Interviewer: What is the target?

Designer: It is an endonuclease NucS domain-containing protein from Deinococcus, possibly just one domain of it. The binder is a nanobody. All structures and binding effects here are predicted rather than measured.

Interviewer: The target sequence is MGLYAQDADGNYVVVELKRNNATQEAVHQLSRYVEAMSNTLPITARVRGILAAPGITRPAALSLERAGLEFREMQALPSARVTAAQPTLF

The starting nanobody is QVQLQESGGGLVQPGGSLRLSCAASGDTSRLRGVGWYRQSPGKQRELVATINAIGRTDHVYSVKGRFTISRENAKNAWYLQMNSLKPEDTGVYYCHAVTFGHRESWGQGTQVTVSS

Predicted complex (target, then binder):
């Protein structure tokens, strides 16, 4: 599930949320979203990509770093209590 | 890593023209776009123009109508056509490349001098 936000410094942020450990496919998916967003903005605008998941495979972590994207470890969320919250940055 | 090489600077009279070139080598597969910056003595480096991967250009107000950034994809080369040059355009012009992974590269700079 992908989310769009800005961080405290005004950078554009694309977040890809995974309920299970992230794989290389998740990295490719996030990369495509980040590139699409970047092409709608001036090249002076910073665009971050964050992959958020309970864990990440080693091949995926290497791919993420090579693509200049970030990983954020997240525990599985309780389903009922978190559905009312607005998406925010980690 | 992207390496950049500028060329085309020189001495020109007010009202004259120059064309700057920037050639990119190395891993250009994730190149997001290119910009030209300039720095006059005693001043901060300032943006002049940008072009992104889909060809969208932006120029700062002080050079609009006089400077044009452009790209030749087949050669990984970018240009800054500078017309109606003024003494205040004098400075070192730098090519700047940005990749989708937030990595950036700068060229060594090329001197442009607009003087009688």
């Amino acid at each position: 599930m992908g989310l769009y936000a800005q961080d405290a410094d005004g950078n554009y942020v694309v977040v890809e949320l995974k309920r299970n450990n992230a794989t290389q496919e998740a990295v490719h998916q996030l990369s495509r979203y980040v590139e699409a967003m970047s092409n709608t903005l001036p090249i002076t605008a910073r665009v971050r990509g964050i992959l958020a998941a309970p864990g990440i495979t080693r091949p995926a972590a290497l791919s993420l770093e090579r693509a200049g994207l970030e990983f954020r470890e997240m525990q599985a969320l309780p389903s009922a209590r978190v559905t009312a919250a607005q998406p925010t940055l980690f | 890593q992207v390496q950049l090489q500028e060329s085309g600077g020189g001495l020109v009279q007010p009202g004259g023209s120059l064309r700057l070139s920037c050639a990119a080598s190395g891993d250009t597969s994730r190149l997001r776009g290119v910009g030209w910056y300039r720095q006059s003595p005693g001043k901060q480096r300032e943006l002049v123009a940008t072009i992104n991967a889909i060809g969208r250009t932006d120029h700062v107000y002080s050079v609009k109508g006089r400077f044009t950034i452009s790209r030749e994809n087949a050669k990984n080369a970018w240009y800054l056509q500078m017309n109606s040059l003024k003494p205040e355009d004098t400075g070192v012009y730098y090519c700047h490349a940005v990749t989708f992974g937030h990595r950036e590269s700068w060229g060594q700079g090329t001197q442009v001098t607009v003087s009688s």

Where do they meet?

Designer: Numbering sequentially along each chain, the site spans the target's helical Glu35, Ser38 and Asn39, the mostly loop stretch from Leu41 to Val47, and a patch around Ala67. In the binder's CDR1, Arg30 forms a salt bridge with target Glu35, while Arg32 lies against Ser38 and Ile43 and hydrogen-bonds to the backbone of Pro42 and Ala45. CDR2 and CDR3 also make contact.

Interviewer: What does T50L/R56S do in CDR2?

Designer: It is expected to reduce affinity sharply. Binder Thr50 originally rests against target Ile43, and Arg56 grazes Thr40. The mutant has no reliable placement, so neither swap can be singled out.

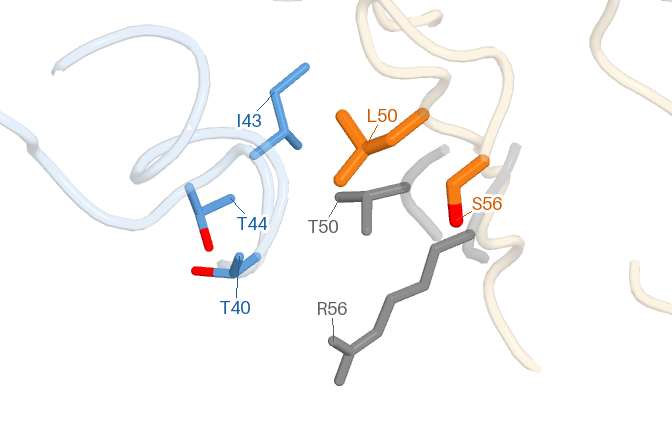
T50L/R56S near target Thr40, Ile43 and Thr44, with old side chains gray, new ones orange and target residues blue. Only one of the repeated predictions is pictured each time, with dashes for its possible hydrogen bonds; the discussion ignores those that don't recur across predictions.

Interviewer: And R32I/I54V?

Designer: The modelled interface deteriorates badly, leaving no trustworthy pose. Isoleucine cannot make binder Arg32's side-chain hydrogen bonds, and valine shortens Ile54, which leans on target Asn39. Either loss could matter.

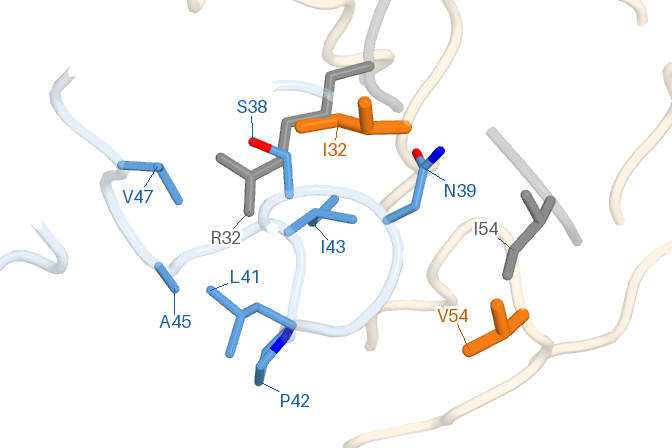
R32I/I54V with target Ser38, Asn39, Pro42, Ile43 and Ala45.

Interviewer: How about G101S in CDR3?

Designer: That is expected to enhance affinity. Glycine only brushes target Ala67 and Gly68, whereas serine settles against Ala67, probably filling a small gap. This mutant becomes the current lead.

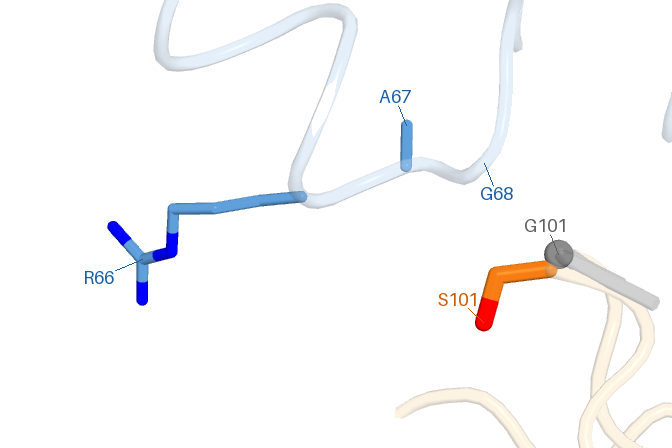
G101S beside target Arg66, Ala67 and Gly68.

Interviewer: What happens with N52L/F100L?

Designer: It is computed to be unfavorable. Binder Asn52 gives up its hydrogen bond to target Asn39's backbone, and its replacement contacts Ile43. Leu100 keeps phenylalanine's contact with Glu35 but loses Ser38. Binder Arg32 and Arg56 gain backbone hydrogen bonds, apparently without compensating.

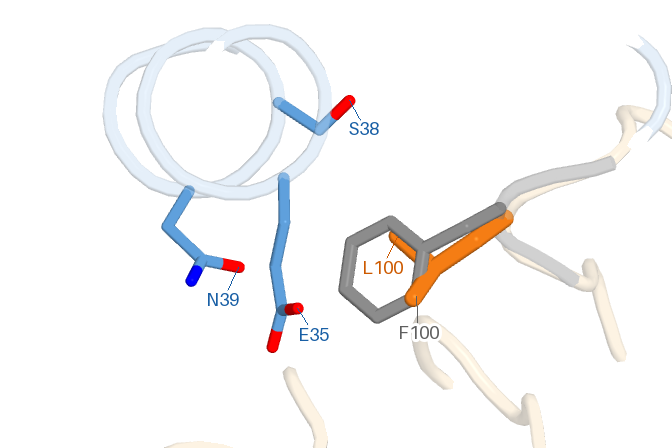
F100L beside target Glu35, Ser38 and Asn39.

Interviewer: And R32W/T50V?

Designer: This pair is expected to hurt severely, and no dependable binding arrangement emerges. Valine resembles Thr50 in shape beside target Ile43, while tryptophan cannot reproduce Arg32's hydrogen bonding. That makes the arginine's loss the likelier cause, though it isn't isolated.

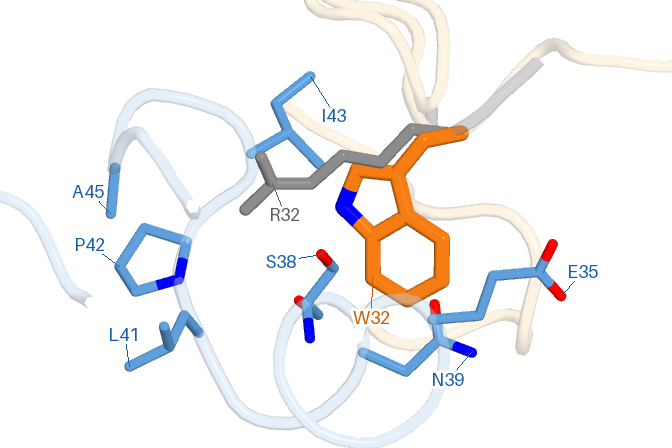
R32W, laid onto the earlier design's pose, near target Ser38, Pro42, Ile43 and Ala45.

Interviewer: What about V34L/F100G?

Designer: The modelled interface deteriorates drastically, and the binder's position becomes uncertain. Its Val34 only skims target Ile43, but glycine removes the whole ring lying against Glu35 and Ser38, plausibly leaving a hollow.

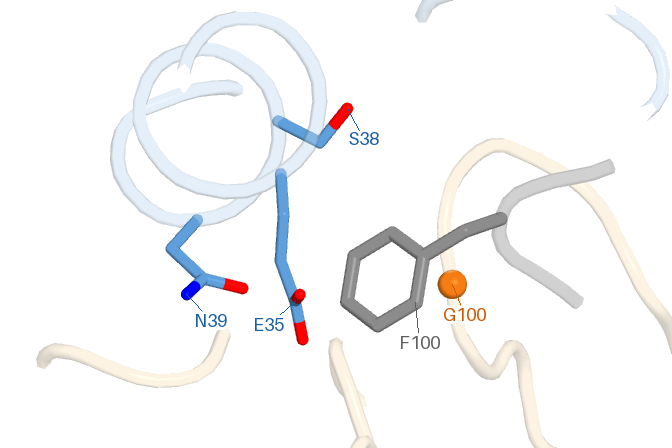
F100G beside target Glu35, Ser38 and Asn39.

Interviewer: How does G33R/N52L fare?

Designer: It is computed to be highly unfavorable, with no credible pose. Leucine cannot keep Asn52's hydrogen bond to target Asn39. Since the earlier N52L mutant still docks, I suspect arginine crowds the space where binder Gly33 approaches Ile43.

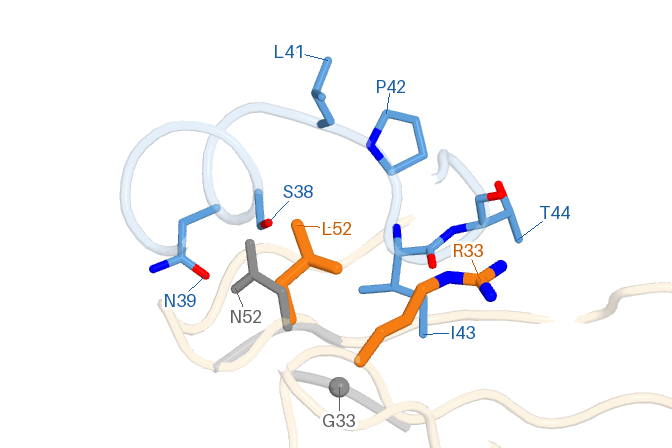
G33R/N52L, laid onto the earlier design's pose, near target Asn39, Pro42 and Ile43.

Interviewer: And I54N/F100R?

Designer: These swaps are expected to reduce affinity greatly. Both replace hydrophobic side chains resting on the target helix, Ile54 at Asn39 and Phe100 at Glu35 and Ser38. Arginine could in principle pair with Glu35, but no convincing complex forms in the prediction.

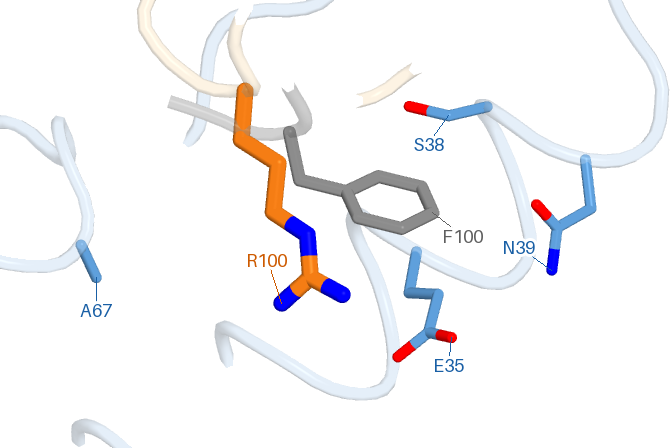
F100R near target Glu35, Ser38, Asn39 and Ala67.

Interviewer: What does F100M/S101D do?

Designer: It is expected to hurt. Methionine preserves the contacts with target Glu35 and Ser38, but aspartate trades serine's fit against Ala67 for glancing contact with Arg66, Ala67 and Gly68. The charge may be poorly accommodated, or the ring may be missed.

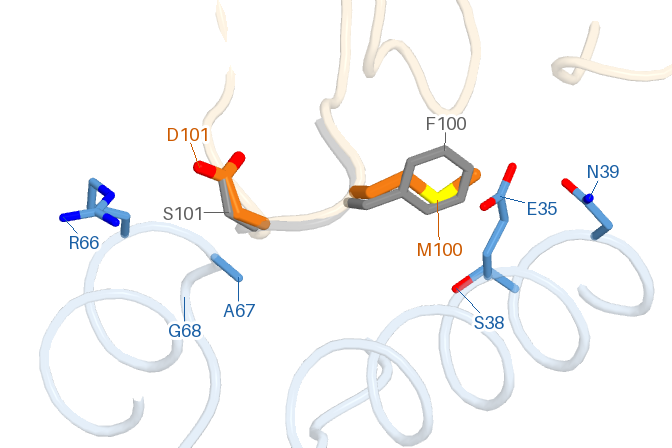
F100M/S101D with target Glu35, Ser38, Arg66, Ala67 and Gly68.

Interviewer: And R56F alone?

Designer: The modelled interface is essentially unchanged in quality. Binder Arg56 has no consistent contact in the current lead, and phenylalanine just brushes target Asn39. The swap isn't kept.

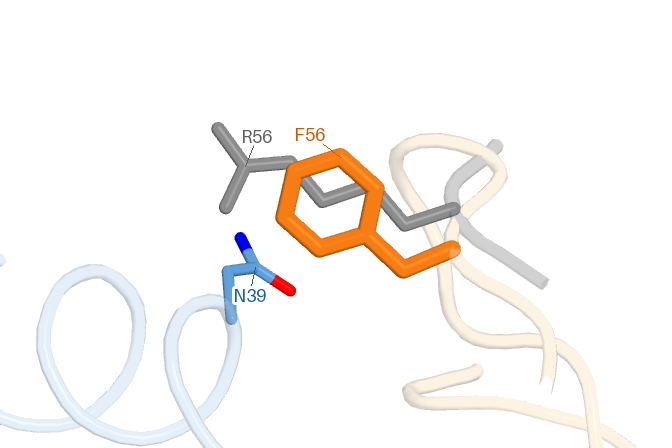
R56F near target Asn39.

Interviewer: What about G35R/S101A?

Designer: That is computed to be strongly unfavorable. Binder residue 35 goes from grazing target Ile43 to pressing against it, and alanine retains serine's contact with Ala67. The contacts don't explain the drop, though arginine may be too bulky for this glycine's place.

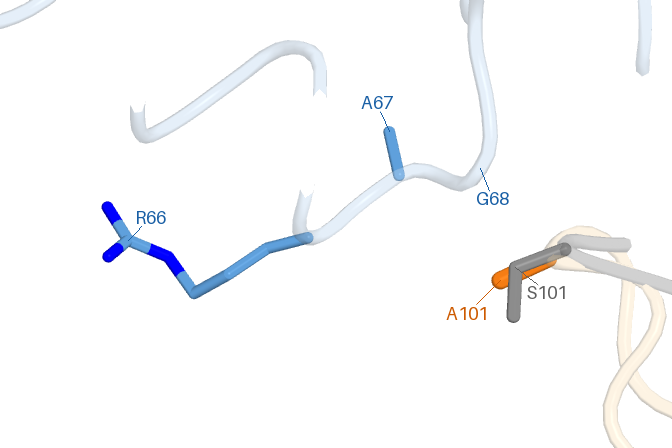
S101A beside target Arg66, Ala67 and Gly68.

Interviewer: And S101I/H102G?

Designer: The modelled interface deteriorates. Isoleucine contacts target Gly68 as well as Ala67, but glycine loses binder His102's contact with Arg46 and its hydrogen bond to Val47's backbone. That loss may outweigh the added contact.

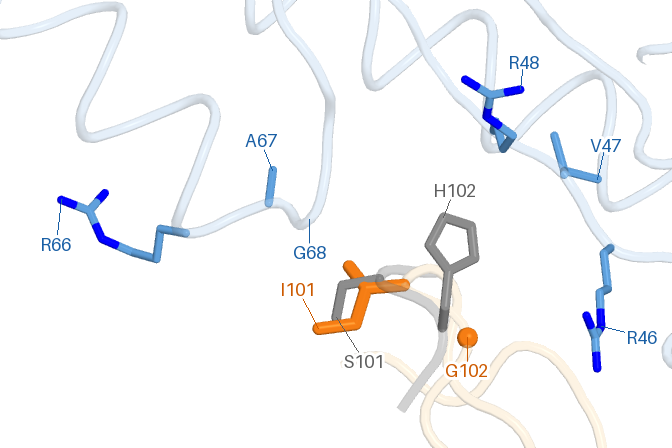
S101I/H102G with target Arg46, Val47, Ala67 and Gly68.

Interviewer: How does F100Y/H102N come out?

Designer: It is expected to help. Tyrosine keeps the ring against target Glu35 and Ser38 and also reaches Asn39, adding a hydrogen bond. Asparagine preserves histidine's contacts with Arg46 and Val47. The tyrosine hydroxyl is an appealing explanation, but the swaps come together, and both enter the current lead.

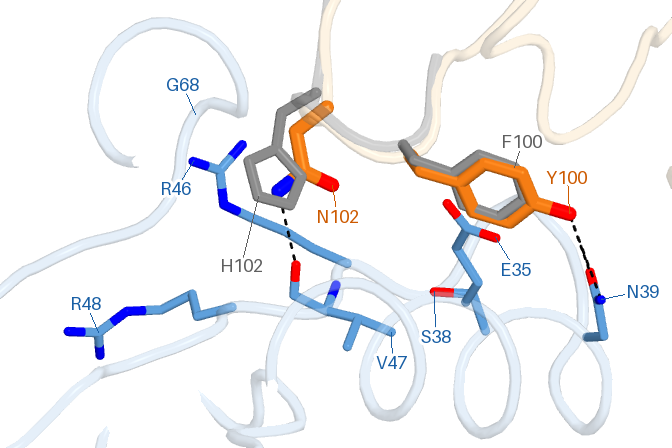
F100Y/H102N with target Glu35, Ser38, Asn39, Arg46 and Val47.

Interviewer: And R56N?

Designer: It is computed to be about neutral. A faint contact with target Thr40 gives way to one with Asn39, suggesting a peripheral position. The current lead keeps arginine.

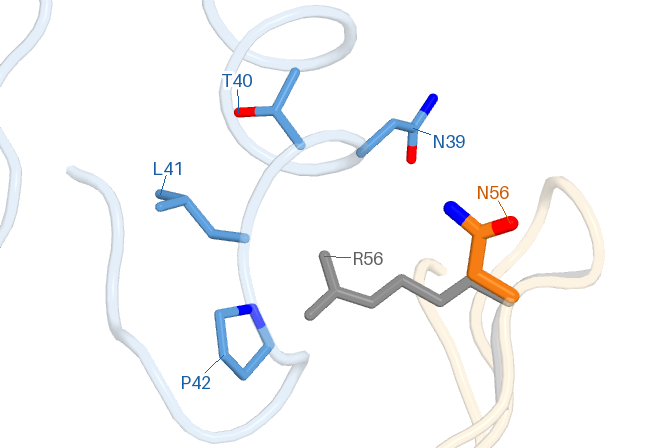
R56N near target Asn39 and Thr40.

Interviewer: What does G33M do?

Designer: By itself it is expected to reduce affinity steeply, and the binder can't be placed reliably. Gly33 lies just beside target Ile43. As with arginine, there may be no room for a long side chain, or the loop may need glycine's flexibility.

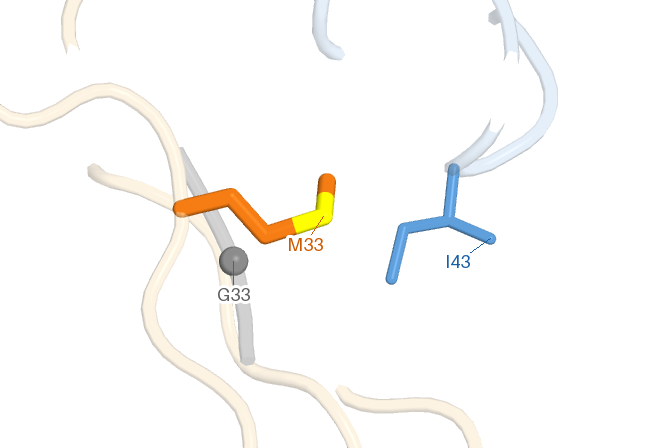
G33M beside target Ile43.

Interviewer: And T50W/S101A?

Designer: The modelled interface improves, and both swaps join the current lead. Tryptophan extends threonine's contact with target Ile43 to Pro42, a hydrophobic surface suited to a broad ring. Alanine loses the hydrogen bond Ser101 now makes to Ala67's backbone, only skimming Ala67 and Gly68. Elsewhere, binder Val98 meets Ile43 and Arg103 hydrogen-bonds to Arg66's backbone. Neither swap is isolated.

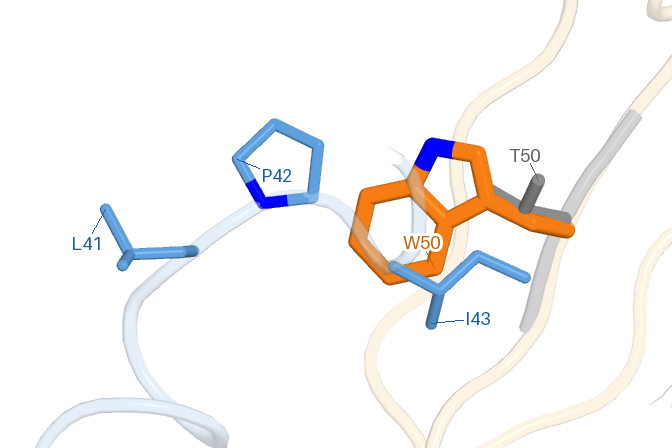
T50W beside target Leu41, Pro42 and Ile43.

Interviewer: What about R30Y/Y100S?

Designer: It is expected to hurt substantially. Binder Arg30's salt bridge with target Glu35 disappears, as do Tyr100's helix contacts and Val98's contact with Ile43. Tyr30 rests on Arg66 and Ala67, Ser100 hydrogen-bonds to Ala67's backbone, and binder Asp27 and Ser29 engage Arg66. Those gains apparently cannot replace the hold on the helix.

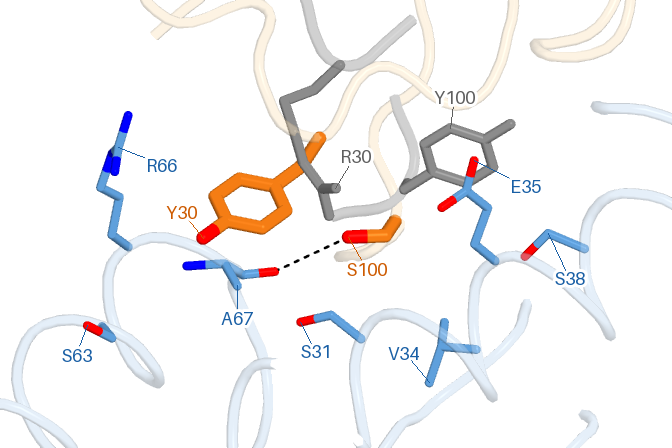
R30Y/Y100S with target Glu35, Ser38, Arg66 and Ala67.

Interviewer: Which design is best overall?

Designer: The one carrying T50W/F100Y/G101A/H102N, which has a confidently modelled interface and is expected to enhance affinity greatly over the start.

Its sequence is QVQLQESGGGLVQPGGSLRLSCAASGDTSRLRGVGWYRQSPGKQRELVAWINAIGRTDHVYSVKGRFTISRENAKNAWYLQMNSLKPEDTGVYYCHAVTYANRESWGQGTQVTVSS

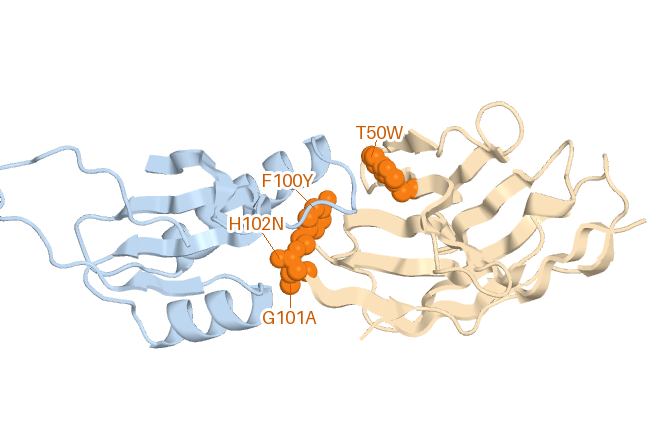
The final complex, with target pale blue, binder pale orange and side chains that differ from the start as orange spheres.

Interviewer: So what does this target want from a binder?

Designer: The predictions favor covering its Pro42 and Ile43 with hydrophobic side chains, here Trp50 and Val98, and its helix with Ile54 and a hydrogen-bonding aromatic, Tyr100. They favor keeping Arg30 opposite target Glu35, and Arg32, Asn52, Asn102 and Arg103 for hydrogen bonds to the target's backbone. Binder position 101 suits a small, uncharged residue, while 56 tolerates variety.

They argue against long side chains at binder Gly33. Less certainly, since the evidence comes from paired swaps, they also disfavor bulk at Gly35, replacing Arg30 or Arg32, and removing the ring at 100.